The target is an Hpt domain-containing protein from Pedobacter.

Target sequence: MRNTFQFSYINLDYVEEVSNGDLAYEKDIIELFISIIPQNVSSLLKQFELGSYQNVKRILHHMQSSTGIMGLNDKLGKYMDAIVEEDLENKVVKKNMQEISEVCLNAVEEAKNYLHTLE

Starting nanobody, numbered sequentially along its chain: QVQLQESGGGSVQPGGSLTLSCAASGYTFSYYSMGWFRQAPGKENEGVAAIEAVRSRTTYADSVKGRFTISRDNAKDTVYLRMNSLKPEDTAIYYCASYSFLFGFDSEPDYWGQGTQVTVSS

Predicted structure:
């Protein structure tokens, strides 16, 4: 139950729907998100530095499922879709990746703070 | 680079048993849901079983419930499909698949193995 927590990034509607009242399952999903996303962001930035454009696209495509589950599409969709669907200049890709990284890591911190309110 | 490699396929008589294995590499295996799919000659690919990353919840196709068991060993980065009471209609190429961290059976997998043949005949 998250009746007093104000989310700036995350929307838990889908997580609540799939967990169907199982609070422990909901917490496990959120904890897995907290573990996965920083690793994905780190890998994304590393592949960009290595010039591995196809790997950047592959990681972003994979991440869209995880970020979608936590309701981040409104903030991330435009940045991710642009990189996946278009051939963009490196400066534009770098800017979009910085936005993706910022939103994702802020969402992770928000998720951690939310879990602490449930203790 | 994510790689999924199936093993354990072969020929068996009706009523027999086989266990398939799928070794995963190139990512953190424990984060992701895994599944098995199969394709018989002339038929569409169908989901057989899935196991979620979260709490290892399992889902089975109705046609295999009670006969097949999916399991995972996160220490070995391996998912298994134990198949008992095999029938000729279980004859197919079996594919290991990897999903996003939450979804299994009903989602589109992100990664696929190359497949292993299972043949059930007299």
């Amino acid at each position: 139950m998250r009746n007093t927590f104000q989310f700036s990034y995350i929307n838990l509607d889908y997580v609540e729907e799939v967990s169907n009242g199982d609070l422990a399952y909901e917490k496990d999903i959120i904890e897995l998100f907290i573990s996965i996303i920083p690793q994905n962001v780190s890998s994304l930035l590393k592949q960009f530095e290595l010039g591995s454009y196809q790997n950047v696209k592959r990681i972003l495509h994979h991440m869209q499922s995880s970020t979608g589950i936590m309701g981040l599409n409104d903030k991330l969709g435009k940045y991710m879709d642009a990189i996946v669907e278009e051939d963009l200049e490196n400066k534009v890709v770098k800017k979009n990746m910085q936005e993706i990284s910022e939103v994702c890591l802020n969402a992770v911190e928000e998720a951690k703070n939310y879990l602490h309110t449930l203790e | 680079q994510v790689q999924l490699q199936e093993s354990g396929g072969g020929s068996v008589q009706p009523g027999g048993s086989l266990t398939l294995s799928c070794a995963a590499s190139g990512y953190t295996f424990s984060y992701y849901s895994m599944g098995w799919f199969r394709q018989a000659p002339g038929k569409e690919n169908e989901g057989v079983a899935a196991i979620e990353a979260v709490r290892s919840r399992t889902t089975y196709a109705d046609s295999v419930k009670g006969r097949f068991t999916i399991s995972r060993d996160n220490a070995k980065d391996t998912v298994y499909l134990r198949m008992n009471s095999l029938k000729p209609e279980d004859t197919a190429i079996y594919y290991c698949a990897s999903y996003s961290f939450l979804f299994g059976f009903d989602s589109e997998p992100d990664y696929w193995g190359q497949g292993t043949q299972v043949t059930v005949s007299s």

Every structure and outcome here reflects a prediction model's view of the interface, not a lab measurement.

What happens when the binder takes two CDR3 mutations, S to L at position 100 and S to R at position 107? The pair is predicted to boost binding, and both are carried forward. S100 only grazes the target's S65, whereas L100 rests against the target's I36 and H62. S107 has no lasting partner, whereas R107 hydrogen bonds to S65. Elsewhere, the binder's R55 loses its salt bridge to the target's D22. The longer side chains probably reach surface that serine cannot, though neither can be credited alone.

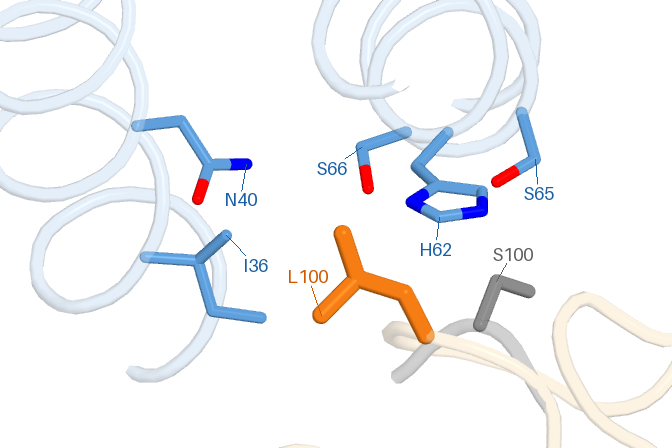
S to L at position 100, with the old side chain in gray, the new one in orange, and target residues I36, N40, H62, S65 and S66 in blue. Only one of the repeated predictions is pictured each time, with dashes for its possible hydrogen bonds; some don't hold up in repeat predictions, and the text doesn't count them.

How does Y to L at position 31, in CDR1, fare? It ranks far lower than the best design so far and is dropped. Y31 lies against the target's L32, S35, I36 and Q39, and hydrogen bonds to Q39. With leucine, the model cannot place the binder reliably. Leucine is still hydrophobic, so this helical patch may need the breadth of a ring.

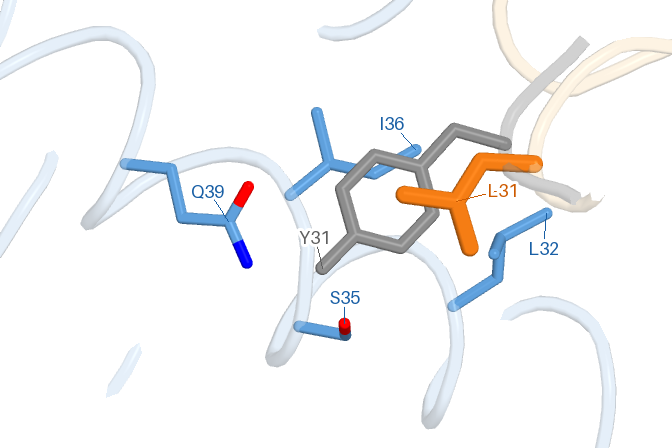
Y to L at position 31, beside target residues L32, S35, I36 and Q39.

What about V to L at position 54 together with R to G at position 57, both in CDR2? This is computed to be strongly unfavorable, and neither is kept. V54 nestles among the target's Y25, D28, I29 and L32, while R57 leans on Y25. The variant has no dependable binding geometry. Leucine might crowd the site, or glycine might remove support and loosen the loop, but this round cannot separate the two.

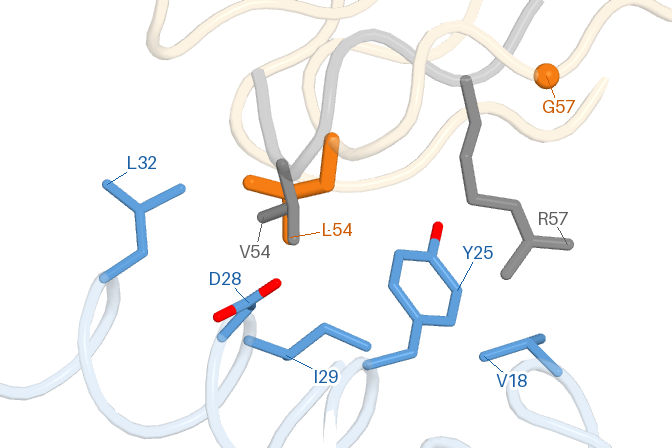
V to L at position 54 and R to G at position 57, near target residues Y25, D28, I29 and L32.

What comes of pairing Y to L at position 31 with R to K at position 57? The variant is expected to be a much weaker binder and is set aside. Y31 covers the target patch around L32 and I36, and R57 touches the target's Y25, but their replacements have no trustworthy placement. Since L31 is already very costly alone, this says little about lysine, which preserves the positive charge.

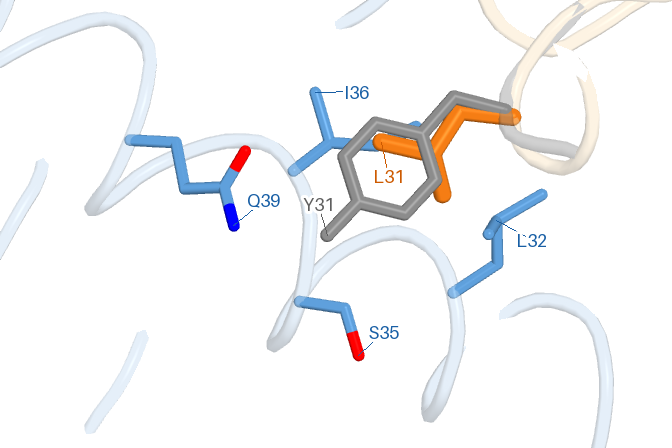
Y to L at position 31, overlaid on the earlier design's pose, with target residues L32, S35, I36 and Q39.

What does a charge reversal in CDR2, E to R at position 52, do? It is predicted to diminish binding sharply, so glutamate stays. E52 hydrogen bonds to the target's Y25, and with arginine the binder's position becomes uncertain. A carboxylate readily accepts a hydrogen bond from a tyrosine hydroxyl, a role that the longer, donor-rich arginine probably cannot fill.

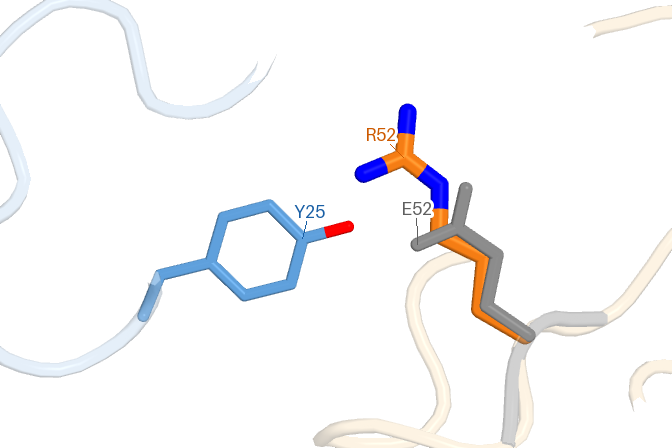
E to R at position 52, overlaid on the earlier design's pose, with target residue Y25.

How about Y to F at position 31? This is predicted to be beneficial, and F31 joins L100 and R107 in the best design so far. The ring still lies across the target's L32, S35, I36 and Q39, while the hydrogen bond to Q39 disappears. That bond appears dispensable. The contacts alone do not explain the gain, though phenylalanine may avoid the cost of pulling a hydroxyl out of water beside a largely hydrophobic patch.

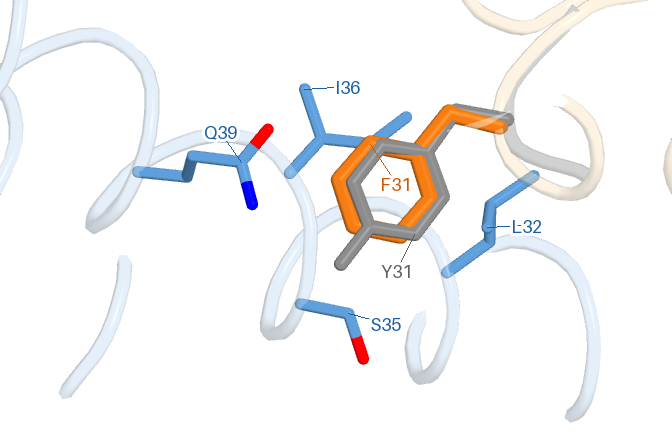
Y to F at position 31, beside target residues L32, S35, I36 and Q39.

Where do R to V at position 57 and D to Y at position 110 leave the design? It ranks far lower, and both mutations are discarded. Beforehand, R57 contacts the target's Y25, and D110 in CDR3 contacts the target's H62. Afterward, no convincing complex emerges. Valine may be too short or tyrosine too bulky, and each removes a charge, so the cause remains open.

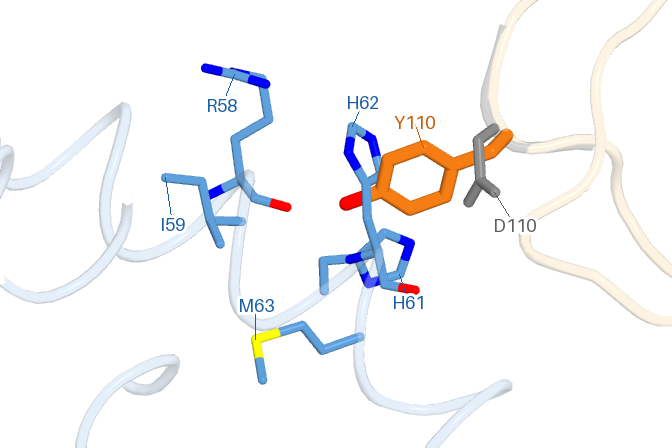
D to Y at position 110, overlaid on the earlier design's pose, with target residues including R58, H61 and H62.

What if CDR3 receives L to F at position 102 and Y to G at position 111? The combination is predicted to be highly deleterious and is not kept. L102 sits against the target's I29 and I69, while Y111 rests on the target's H62 and hydrogen bonds to it and to R58. The variant's contacts are too uncertain to read. A rigid ring may fit poorly beside the isoleucines, and glycine gives up the whole tyrosine side chain, so either could be responsible.

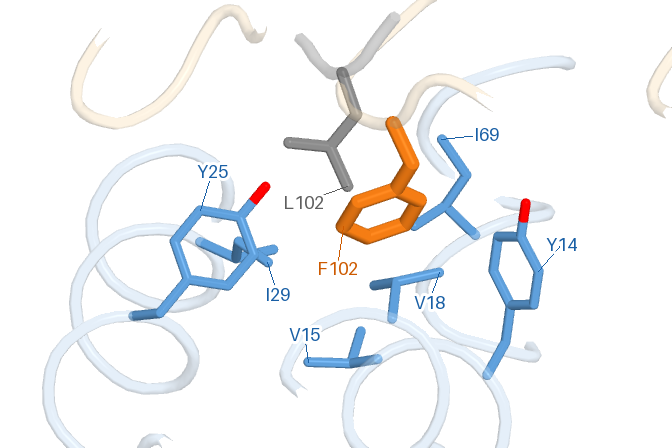
L to F at position 102, near target residues including Y14, V18, I29 and I69.

How do F to L at position 31 and E to R at position 52 behave together? They are computed to be very unfavorable, and the best design so far stands. The binder gives up both its ring against the target's L32 and I36 and the glutamate that bonds to the target's Y25, and it finds no clear placement. Each replacement residue is costly alone, and there is no sign that one rescues the other.

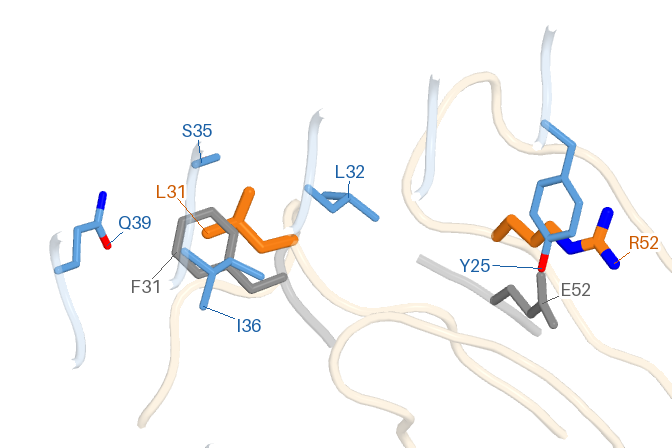
F to L at position 31 and E to R at position 52, with target residues Y25, L32, S35, I36 and Q39.

What is the effect of one extra carbon, V to I at position 54? It is predicted to diminish binding, so valine remains. Both side chains touch the target's Y25, D28, I29 and L32, so a change of partners cannot explain the drop. One plausible reading is that valine already fills the available space and isoleucine strains the fit.

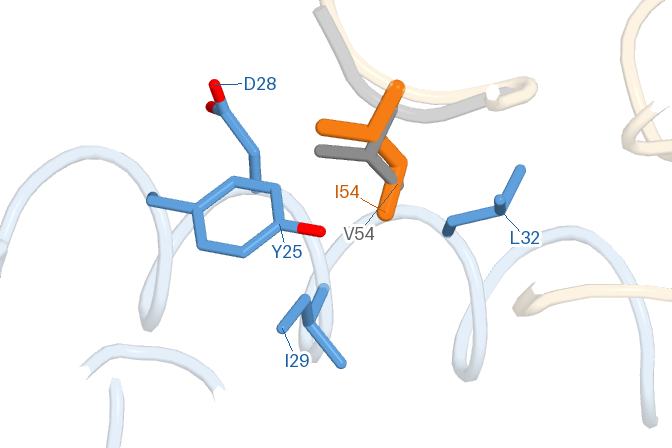
V to I at position 54, among target residues Y25, D28, I29 and L32.

What follows from F to Q at position 31 plus R to V at position 107? This variant is expected to be a far weaker binder and is dropped. F31 covers the target's L32, S35, I36 and Q39, and R107 hydrogen bonds to the target's S65. With both replaced, the model is unsure where the binder sits. Polar glutamine seems a poor substitute for the ring, and valine's side chain cannot hydrogen bond, but their separate costs are unknown.

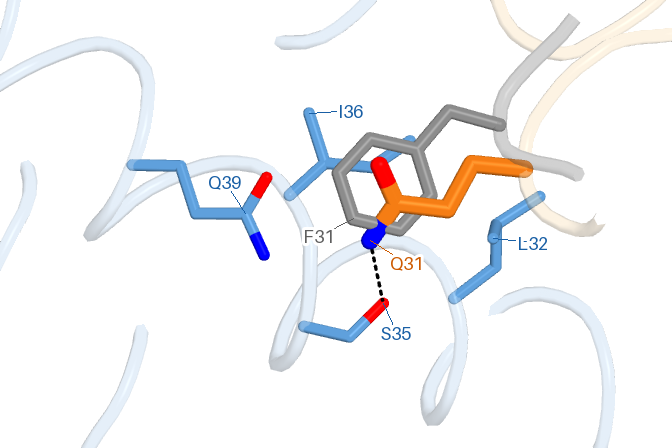
F to Q at position 31, beside target residues L32, S35, I36 and Q39.

And F to V at position 31, on its own? It ranks far lower, so F31 stays. The ring's contacts along the target helix from L32 to Q39 give way to an ill-defined complex. Together with the leucine result, this suggests that hydrophobicity is not enough here, and that a broad aromatic face is needed to span neighboring helical turns.

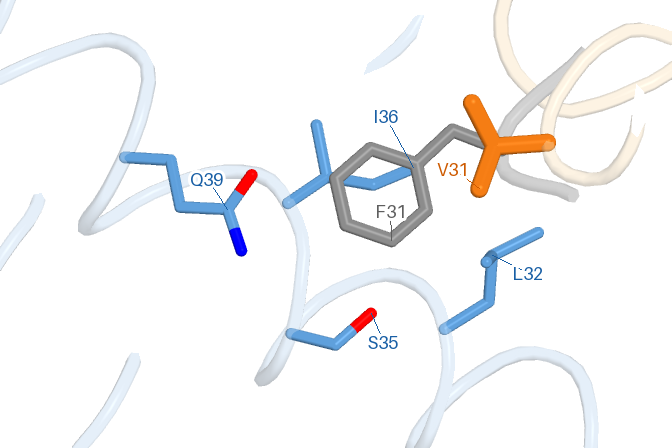
F to V at position 31, beside target residues L32, S35, I36 and Q39.

How does CDR3 respond to F to L at position 101? The mutation is computed to be unfavorable and is not adopted. F101 reaches the target's I29, L32, F33, I36, S66, I69 and M70, a mostly hydrophobic pocket. Leucine stays in the pocket but loses I29, F33 and M70, probably leaving it underfilled. Elsewhere, the binder's R55 regains its salt bridge to the target's D22, while the binder's Y111 loses its hydrogen bond to H62.

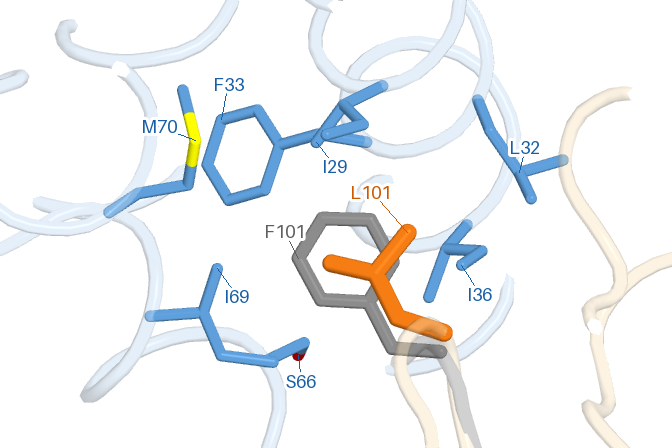
F to L at position 101, among target residues I29, L32, F33, I36, S66, I69 and M70.

What does R to Q at position 55, in CDR2, bring? It is predicted to boost binding, and Q55 becomes part of the best design so far. R55 touches the target's A24 and Y25 and forms a salt bridge with D28. Q55 lets go of A24, keeps Y25 and hydrogen bonds to D28. Meanwhile, the binder's R57 gains a salt bridge to the target's D22. Removing one of two nearby positive charges may let the other settle against its partner, while a neutral amide still satisfies D28.

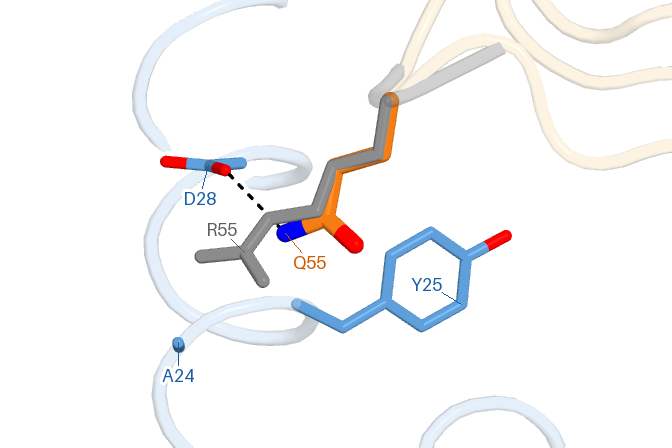
R to Q at position 55, with target residues A24, Y25 and D28.

What happens with F to Q at position 101? It is predicted to be severely deleterious, and phenylalanine is retained. F101 occupies the target pocket lined by I29, F33, M70 and their neighbors, whereas the glutamine variant cannot be positioned with any certainty. Burying an amide among oily side chains is generally costly, which may be why glutamine fares worse than leucine does here.

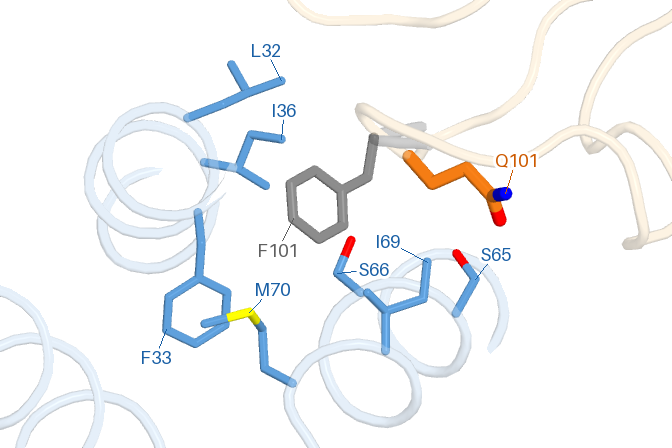
F to Q at position 101, overlaid on the earlier design's pose, with target residues including L32, F33, I36, I69 and M70.

How does L to R at position 102 turn out? It ranks far lower and is left behind. L102 makes hydrophobic contact with the target's I29 and I69, and with arginine the model offers no reliable arrangement. Those isoleucine side chains cannot compensate for a buried charge, so the likely problem is arginine's polarity, perhaps compounded by its length.

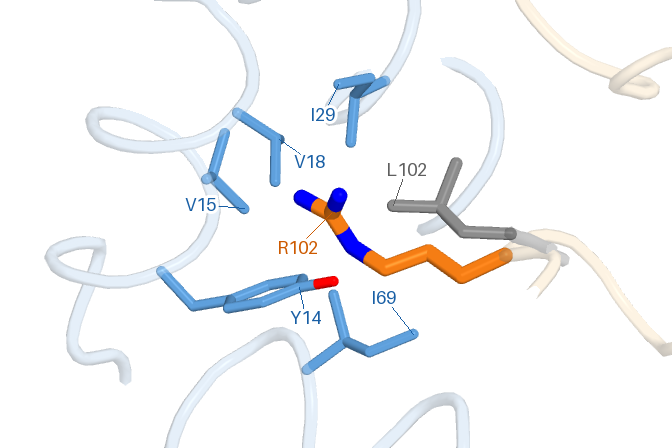
L to R at position 102, overlaid on the earlier design's pose, with target residues Y14, V15, V18, I29 and I69.

What about L to N at position 100? It is predicted to diminish binding greatly, so leucine stays. L100 touches the target's I36 and H62. N100 keeps the H62 contact and adds hydrogen bonds to that residue's backbone and to the target's S65, but it loses I36. The new bonds may not repay the loss of hydrophobic contact and the cost of stripping water from an amide. More hydrogen bonds need not mean a better interface.

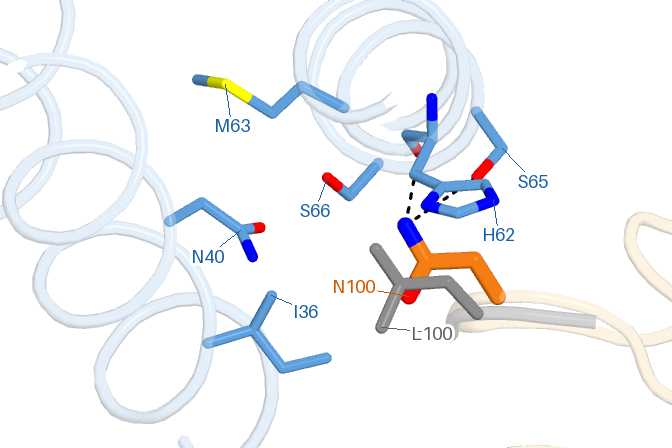
L to N at position 100, near target residues including I36, H62 and S65.

The best design overall carries Y to F at position 31, R to Q at position 55, S to L at position 100 and S to R at position 107. It ranks far higher than the starting nanobody, and its interface is predicted with confidence.

Final sequence: QVQLQESGGGSVQPGGSLTLSCAASGYTFSFYSMGWFRQAPGKENEGVAAIEAVQSRTTYADSVKGRFTISRDNAKDTVYLRMNSLKPEDTAIYYCASYLFLFGFDREPDYWGQGTQVTVSS

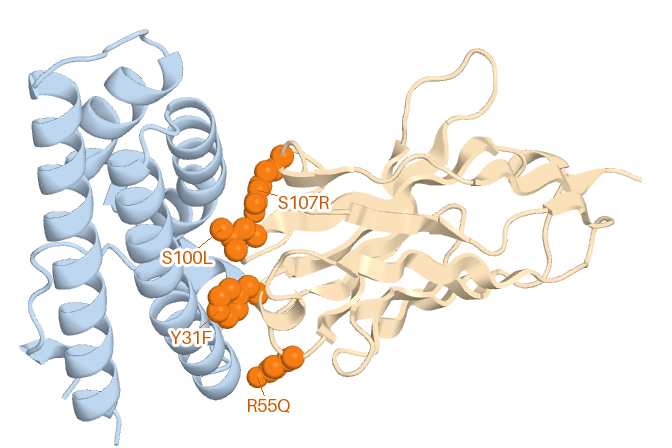
The whole final complex, with the target in pale blue, the binder in pale orange, and side chains that differ from the start as orange spheres.

For this target, the predictions favor a closely fitted hydrophobic center. On the binder, that means phenylalanine at 101 for the pocket around the target's F33 and M70, leucine at 100 against I36 and H62, and leucine at 102 against I29 and I69. Position 31 does best with an aromatic ring, phenylalanine ahead of tyrosine, and position 54 with a compact valine.

Around that center, the favored design supplies polar partners. The binder's E52 bonds to the target's Y25, Q55 to D28, R57 to D22, T28 to Q39, R107 to S65 and Y111 to H62, which the binder's D110 also touches. Of these, only positions 52 and 55 are tested alone, favoring glutamate and glutamine respectively over arginine.

The predictions argue against aliphatic replacements for the rings at 31 and 101, extra bulk at 54, a positive charge at 52, and polar or charged side chains at 100 through 102, even when they offer new hydrogen bonds.